Side-chain replacements in a nanobody directed at a Bacteroidota plasmid stabilization protein

A surface that mixes hydrocarbon with charge sets a binder two tasks: to cover the nonpolar side chains, and to leave the polar ones with either water or a partner. The site considered here, on a plasmid stabilization protein from Bacteroidota, is such a surface. It is mostly helical, with aliphatic and aromatic residues lying among amides, acids and bases.

The target sequence, which may be one domain of the protein, is MKYQIIWSDFSDQQLNEIFDYYSKKVNKRTATKIIQKILSEVIILEKTPFAGQIENTLTDRKISYRYLVCNSYKIIYSIIENEQLIRIADIFDTRQNPTKIEREK

The starting nanobody is QVQLQESGGGLVQAGGSLRLSCAASGFTFSTAIIGWYRQAPGKEREFVAWIYPLDVKIYADSVKGRFTISRDNAKNTVYLQMNSLKPEDTAVYYCAREEPFDDNDRTYWGQGTQVTVSS

Modelled complex:
Amino acid sequence: MKYQIIWSDFSDQQLNEIFDYYSKKVNKRTATKIIQKILSEVIILEKTPFAGQIENTLTDRKISYRYLVCNSYKIIYSIIENEQLIRIADIFDTRQNPTKIEREK
Amino acid sequence: QVQLQESGGGLVQAGGSLRLSCAASGFTFSTAIIGWYRQAPGKEREFVAWIYPLDVKIYADSVKGRFTISRDNAKNTVYLQMNSLKPEDTAVYYCAREEPFDDNDRTYWGQGTQVTVSS
Repeated sequence: MKYQIIWSDFSDQQLNEIFDYYSKKVNKRTATKIIQKILSEVIILEKTPFAGQIENTLTDRKISYRYLVCNSYKIIYSIIENEQLIRIADIFDTRQNPTKIEREK
Repeated sequence: QVQLQESGGGLVQAGGSLRLSCAASGFTFSTAIIGWYRQAPGKEREFVAWIYPLDVKIYADSVKGRFTISRDNAKNTVYLQMNSLKPEDTAVYYCAREEPFDDNDRTYWGQGTQVTVSS
């Protein structure tokens, strides 16, 4: 059984910003490898959707969030079990103040 | 053996559209990172767009909003839809595949297809 990964607009934007940052700071190949590493962690969720830890800073939301860590990046996601979907909500560098997830209701 | 074959290049007027195709073989297509680079005369080869597994797409700033990358896993083909073309888009366009695991610096290149945008 296999869950499908879908990306919020915000998480997609975060990936592009990470790519742009490392493309300028180092080079495009390094940026590609960083994106690739993040995706290699996310793809694991297709078969192990509950592998991430519960995100304690978001427990006051109606949606239950979990996270994975990839190097310095934290990947916030939720599980939509009745659709067999995993929605990636945010990706951010843990060495900065956490970017707040913006949930429009 | 990894093989990448571009097609769809040609001569087009500014403001026009063109669709490039890259037929791929010799590797597991659905999990590959495949994309497009271009090289204009006298310039270095530059990134245009990549499509990653899980349908993640990354574009160069110069083409955002005008170009769309996509893939068809059933046909092992990557597409680049180029709209609102400018003379500055004139280049040889290369399909490229990145190897994502364990080894350094493996990029596989196609032969290239010429795109010429006239004013």

All structures, and all verdicts on whether binding rises, falls or holds, come from computation rather than measurement. Residues are numbered sequentially along each chain, without an antibody numbering scheme. The variants form a ranked series in which each round alters the incumbent, the best nanobody so far, and is compared with it.

(1) Pro53→Ile and Ile58→Asn are made together in CDR2, the second binding loop. Pro53 only grazes target Leu39, while Ile58 rests against target Asn16 and Phe19. The modelled interaction gets much weaker, and no reliable pose is obtained. A polar amide may be a poor neighbour for Phe19, although this round cannot separate the two replacements.

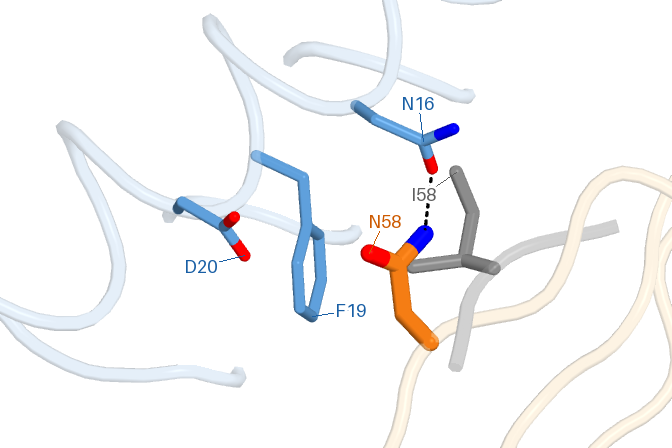
Ile58→Asn near target Asn16, Phe19 and Asp20, with the old side chain in gray, the new one in orange and target residues in blue. In every panel, a dashed line is a polar contact in that particular model; the text goes by what most predictions agree on, which may be fewer bonds.

(2) Tyr52→Gln alters a CDR2 residue whose ring lies across target Thr32, Ile35 and Leu39. The replacement is predicted to be deleterious, and the variant cannot be placed with confidence. Glutamine can still form hydrogen bonds, but it probably lacks the broad, rigid face needed to cover these successive helical turns.

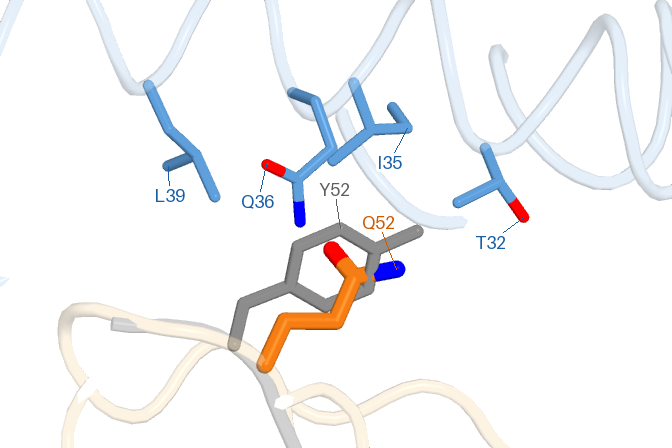
Tyr52→Gln beside target Thr32, Ile35, Gln36 and Leu39.

(3) Pro53→Gly is combined with Glu99→Asp in CDR3. The proline has only its marginal contact with target Leu39, and the glutamate has no persistent partner on the target. Together the replacements weaken the modelled interaction, so the starting design remains the incumbent. There is no dependable pose to inspect, but exchanging a rigid proline for a flexible glycine may loosen CDR2.

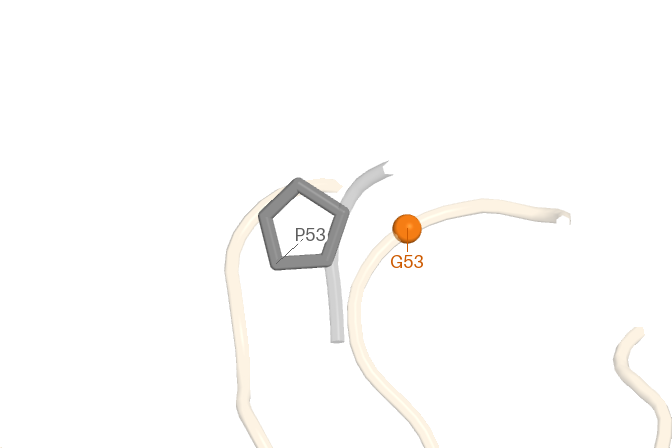
Pro53→Gly, with no target residue near enough to be drawn.

(4) Pro53→Ile is paired with Glu99→Asp, again replacing a proline at the edge of target Leu39 and a glutamate without steady target contact. This pair is predicted to be beneficial, and both replacements are carried forward. Ile53 now sits firmly against Leu39. Elsewhere, binder Ile33 in CDR1 gains contact with target Thr32, and binder Trp50 exchanges its packing against that threonine for a hydrogen bond. A branched hydrocarbon plausibly suits Leu39, but the gain cannot be apportioned from this round. Since each replacement has appeared in a weaker pair, suspicion for those losses falls on Asn58 and Gly53.

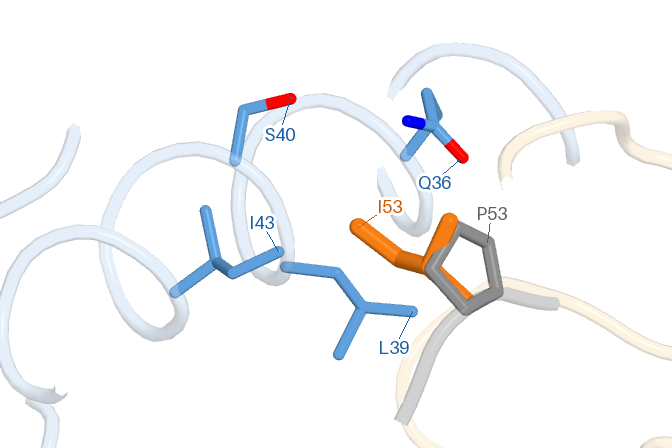
Pro53→Ile with target Gln36, Leu39, Ser40 and Ile43.

(5) Tyr52→Ser is made in the new incumbent, where the tyrosine contacts target Thr32, Ile35, Gln36 and Leu39 and forms a hydrogen bond to the Thr32 backbone. A much weaker modelled interaction results, with no well-defined pose. Serine retains a hydroxyl but is presumably too short to cover the helix.

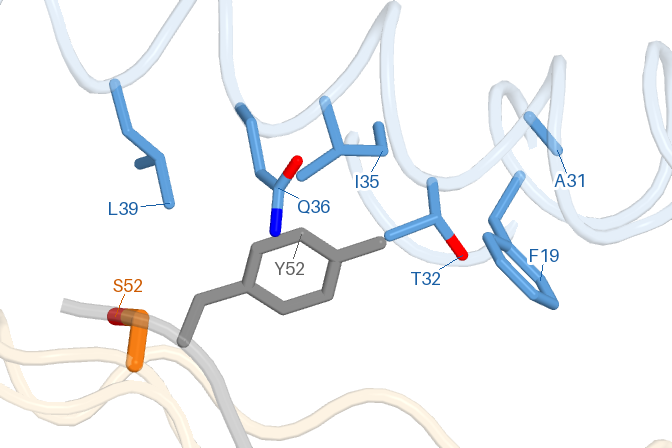
Tyr52→Ser facing target Thr32, Ile35, Gln36 and Leu39.

(6) Tyr52→Asn puts a short amide in place of the ring that spans the target helix from Thr32 to Leu39. The prediction is strongly deleterious, and the arrangement of the complex is uncertain. As with glutamine, a polar group seems a poor match for the hydrocarbon of target Ile35 and Leu39.

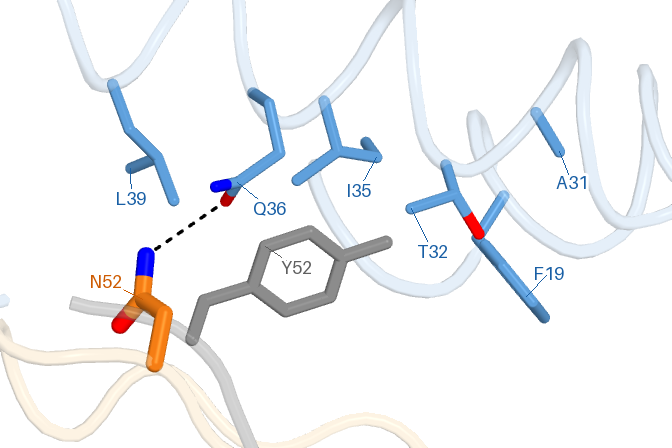
Tyr52→Asn among target Phe19, Thr32, Ile35, Gln36 and Leu39.

(7) Tyr52→Thr and Ile58→Ser change both the ring lying on that helix and the isoleucine that meets target Asn16 and Phe19. The modelled interaction weakens sharply, and no trustworthy pose emerges. Both replacements trade nonpolar bulk for a small alcohol, so either or both could account for the loss.

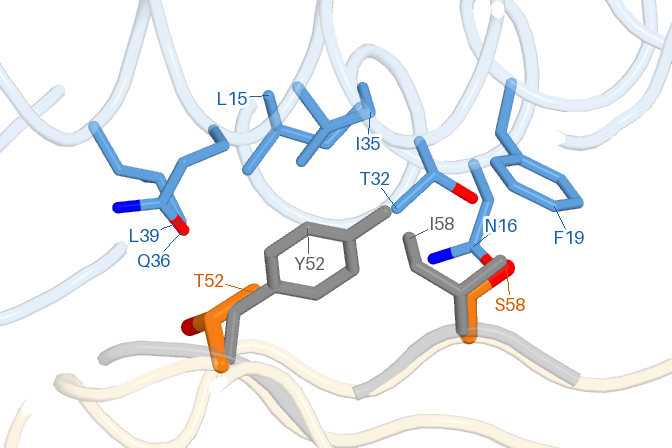
Tyr52→Thr and Ile58→Ser laid onto the incumbent's pose, with target Asn16, Phe19, Thr32, Ile35 and Leu39.

(8) Tyr52→Arg introduces a long, cationic side chain where the ring touches target Thr32, Ile35, Gln36 and Leu39. It is predicted to be highly deleterious, and the nanobody again has no reliable placement. Size alone appears insufficient. Arginine is flexible, and its charge would be costly to withdraw from water beside aliphatic residues.

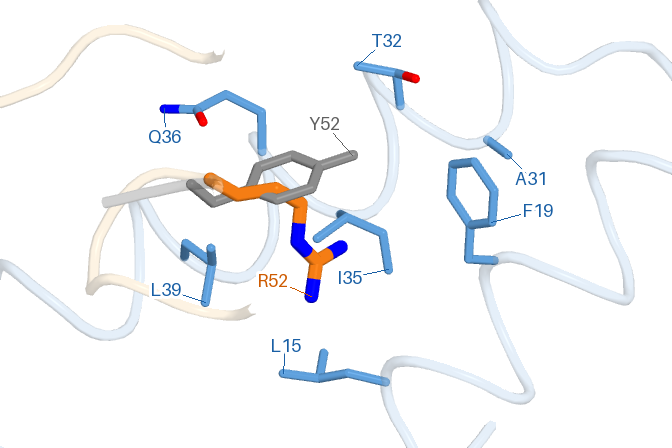
Tyr52→Arg laid onto the incumbent's pose, near target Phe19, Thr32, Ile35, Gln36 and Leu39.

(9) Phe101→Ser replaces a CDR3 aromatic residue that makes no sustained contact with the target. The modelled interaction gets stronger, and Ser101 joins Ile53 and Asp99 in the incumbent. The serine has no steady target partner either, so the contacts do not explain the gain. A small polar residue may simply be better accommodated in this part of the loop.

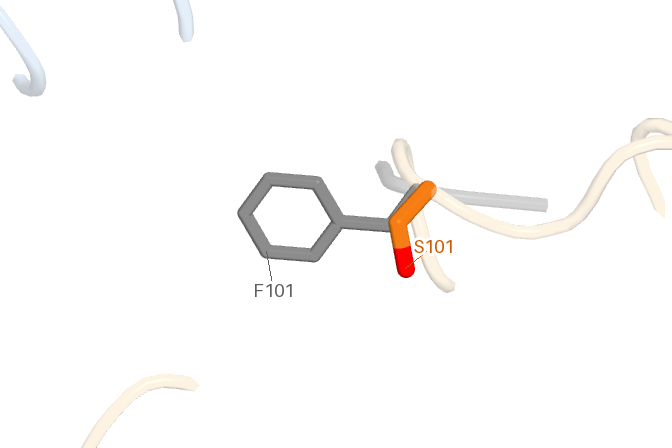
Phe101→Ser, with no target residue within drawing distance.

(10) Val56→Trp in CDR2 accompanies Glu98→Thr in CDR3. Val56 nestles among target Trp7, Leu15 and Leu39, whereas Glu98 brushes target Arg29 and Thr32. The combination is predicted to be deleterious and is not kept. Trp56 forms a hydrogen bond to target Asp12 and contacts Leu15, Asn16, Ile35 and Leu39, but not Trp7, and Thr98 has no lasting contact. At target Thr32, binder Tyr52 gains a hydrogen bond and Pro100 a contact, while binder Ile33 loses its contact and Trp50 its hydrogen bond. Framework Phe47 also parts from target Phe19. The bulky indole may shift the whole fit, although the loss of Glu98 could contribute.

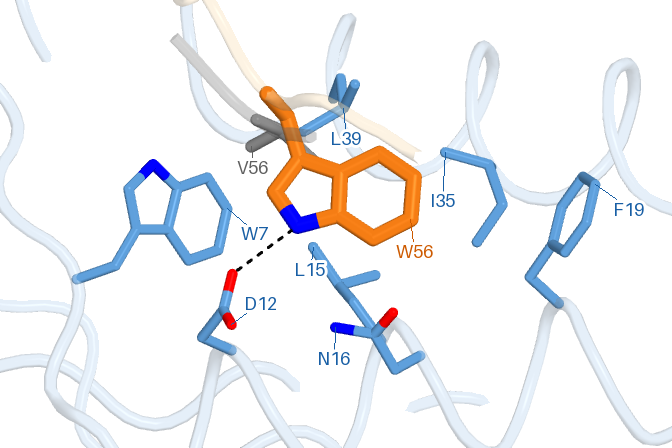
Val56→Trp with target Trp7, Asp12, Leu15, Asn16, Ile35 and Leu39.

(11) Val56→Ser changes only the valine that lies against target Trp7, Leu15 and Leu39. The modelled interaction becomes far weaker, leaving no confidently placed complex. These neighbours form a hydrophobic patch, which a small hydroxyl-bearing residue would probably cover poorly while giving up favourable contact with water.

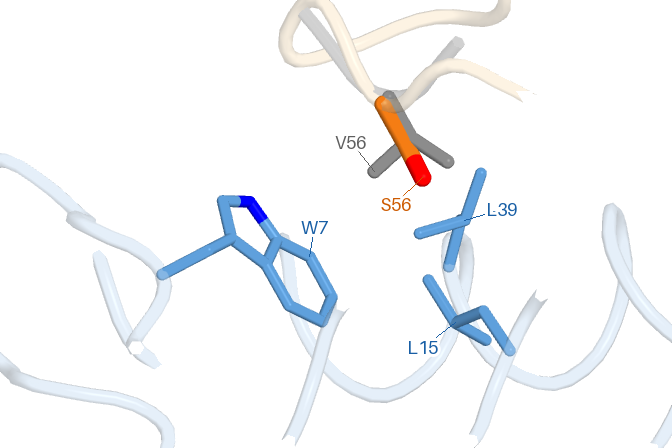
Val56→Ser beside target Trp7, Leu15 and Leu39.

(12) Pro100→Ser replaces the CDR3 proline that leans on target Gln36. A large deleterious effect is predicted. Ser100 only skims target Lys33 and Gln36, binder Tyr52 loses its hydrogen bond to the target Thr32 backbone, and binder Ile53 loses a contact that it makes with target Ile43 in the incumbent. Proline likely supplies both a compact packing surface and a backbone restraint that positions the loop.

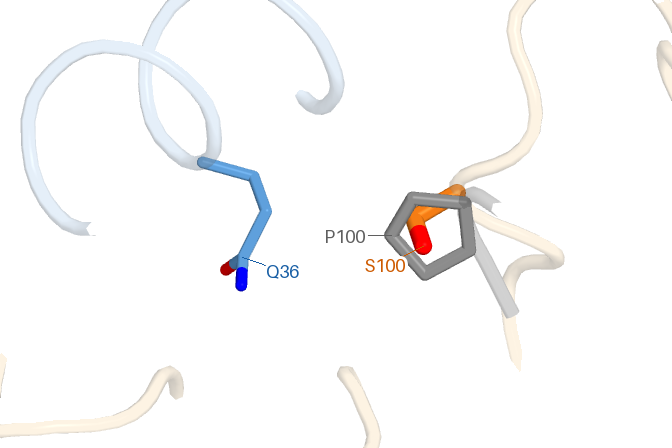
Pro100→Ser next to target Gln36.

(13) Asp105→Ile alters a CDR3 residue that lies against target Arg29 and forms salt bridges with Arg29 and Lys33. The modelled interaction is greatly weakened. Isoleucine still touches Arg29 but can pair with neither charge. Binder Lys57 gains a backbone hydrogen bond to target Asn16, while the same Tyr52 and Ile53 interactions lapse as in round 12. Because packing against Arg29 survives, the missing carboxylate is the likeliest cause.

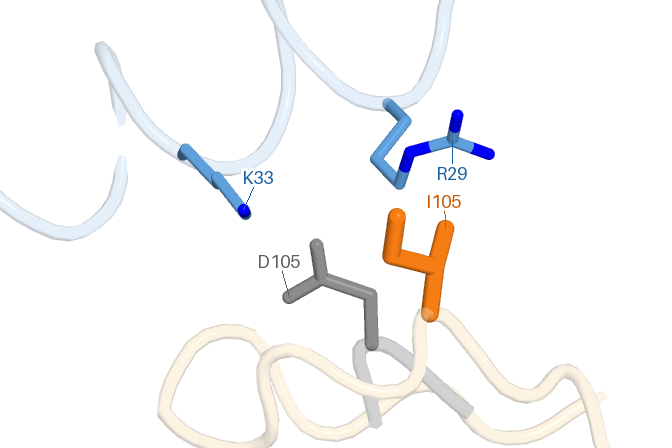
Asp105→Ile with target Arg29 and Lys33.

(14) Lys57→His concerns a CDR2 residue in only glancing contact with target Asn16. This replacement is predicted to be strongly deleterious. Histidine touches Asn16 just as lightly, binder Leu54 gains contact with target Leu39, and binder Ile53 leaves target Ile43. These small shifts do not account for so large an effect.

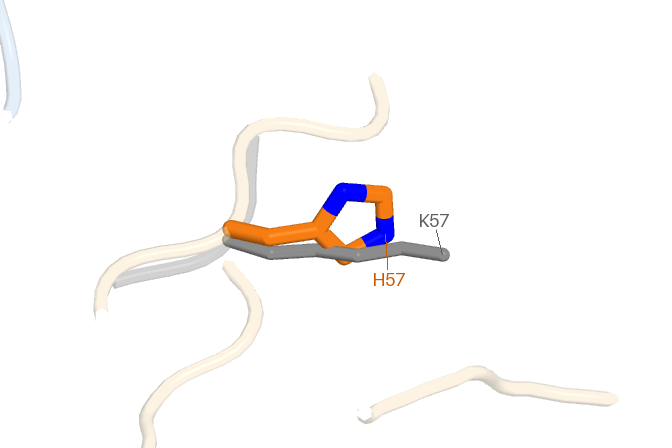
Lys57→His, with no target residue close enough to appear.

(15) Asp99→Glu restores the starting residue at a CDR3 position with no steady hold on the target. The modelled interaction gets much weaker. Glu99 also lacks a target partner, yet binder Trp50 and Tyr52 lose their hydrogen bonds to target Thr32, and binder Pro100 comes away from target Gln36. This single reversal isolates one half of round 4 and shows that aspartate matters in the present background. Its effect is presumably indirect, perhaps through the shape of CDR3.

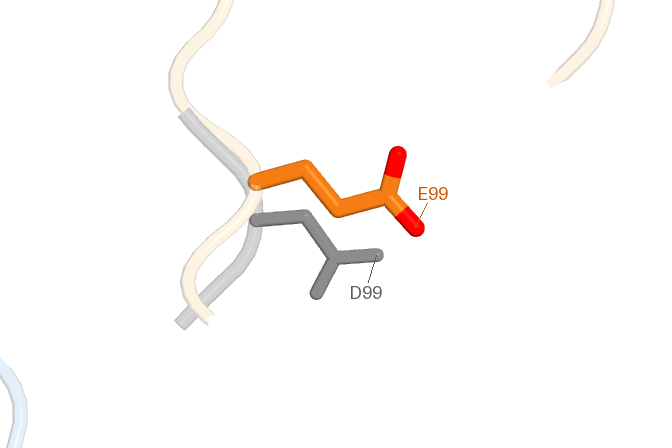
Asp99→Glu, with no target residue near enough to show.

(16) Tyr52→Phe removes the hydroxyl from the residue that covers target Thr32, Ile35, Gln36 and Leu39 and bonds to the Thr32 backbone. The replacement is predicted to be beneficial and enters the incumbent. Phe52 keeps the same packing partners without the hydrogen bond, and binder Ile53 no longer meets target Ile43. The ring thus appears to be the useful part of tyrosine, and the hydroxyl may not repay the cost of leaving water. Both lost interactions are dispensable here, which argues against blaming them alone for rounds 12 to 15.

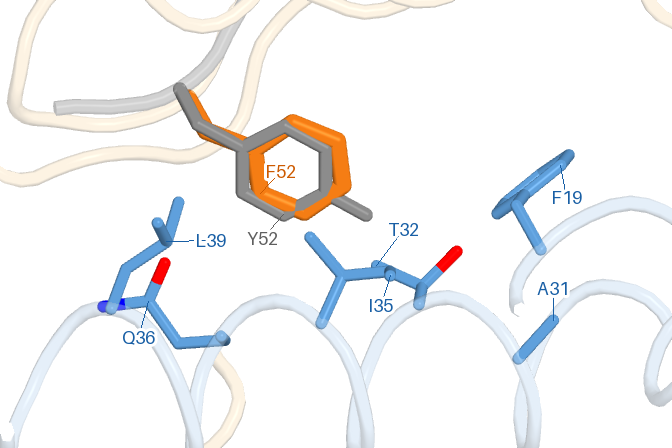
Tyr52→Phe against target Thr32, Ile35, Gln36 and Leu39.

(17) Lys57→Gln puts a neutral amide in place of the lysine that grazes target Asn16. The predicted effect is essentially neutral, and the incumbent keeps Lys57. Gln57 has no persistent target contact, and binder Leu54 loses its packing against target Trp7. Positive charge seems unnecessary at this position, so the histidine result may reflect shape, though it comes from a slightly different background.

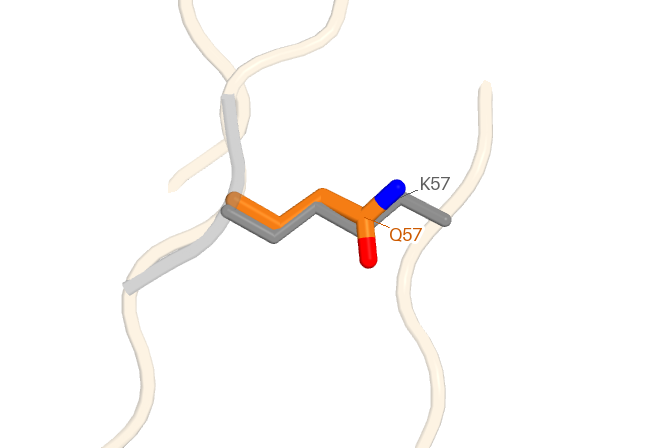
Lys57→Gln, with no target residue in drawing range.

(18) Phe52→Gly removes the side chain that lies over target Thr32, Ile35, Gln36 and Leu39. The modelled interaction is far weaker, and Phe52 stays. Glycine makes no stable contact with the target. Binder Trp50 reaches target Ile35 and binder Lys57 gains a backbone hydrogen bond to target Asn16, but binder Ile33 leaves target Thr32 and binder Glu98 loses a salt bridge to target Arg29. The neighbouring residues apparently cannot make up for the missing ring.

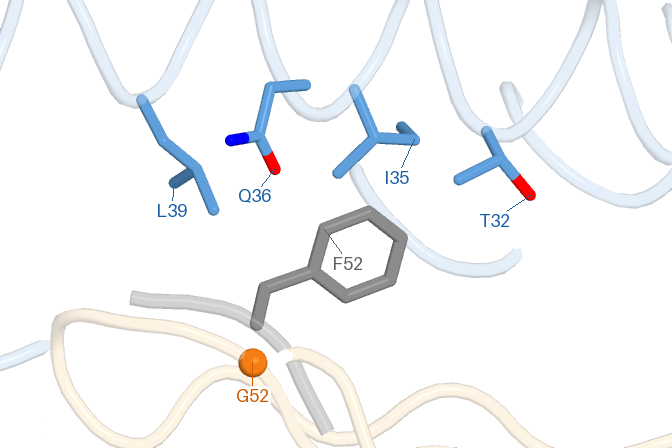
Phe52→Gly opposite target Thr32, Ile35, Gln36 and Leu39.

The best design of the series is that of round 16, which carries Tyr52→Phe, Pro53→Ile, Glu99→Asp and Phe101→Ser. Its modelled interaction is much stronger than that of the starting nanobody, and its interface is predicted with confidence.

Its sequence is QVQLQESGGGLVQAGGSLRLSCAASGFTFSTAIIGWYRQAPGKEREFVAWIFILDVKIYADSVKGRFTISRDNAKNTVYLQMNSLKPEDTAVYYCAREDPSDDNDRTYWGQGTQVTVSS

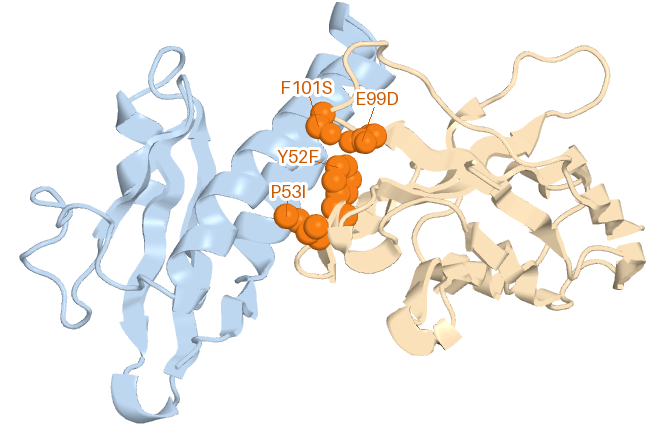
The whole final complex, with the target in pale blue, the binder in pale orange and the side chains that differ from the start as orange spheres.

Against this target, the predictions favour a hydrophobic CDR2 surface supported by charge pairing from CDR3. Binder position 52 calls for an aromatic ring over target Thr32, Ile35, Gln36 and Leu39, with phenylalanine preferred to tyrosine. Branched aliphatic residues surround it: Val56 against target Trp7, Leu15 and Leu39, Ile53 against Leu39, and Ile58 against Asn16, Phe19 and Ile35. The evidence for the two isoleucines comes only from paired replacements. Binder Ile33, Phe47, Trp50 and Leu54 also line the modelled interface but are untested, as is Asp61, which sits near the like charge of target Asp20.

In CDR3, the predictions favour proline at 100 against target Gln36 and a carboxylate at 105 for target Arg29 and Lys33, with binder Glu98 also pairing with Arg29. Away from direct contact, they prefer aspartate to glutamate at 99 and serine to phenylalanine at 101. They disfavour small, polar or charged substitutes for the ring at 52, serine at 56 or 100, histidine at 57 and loss of the charge at 105. Less certainly, they also disfavour glycine at 53, small polar residues at 58 and a side chain as large as tryptophan at 56.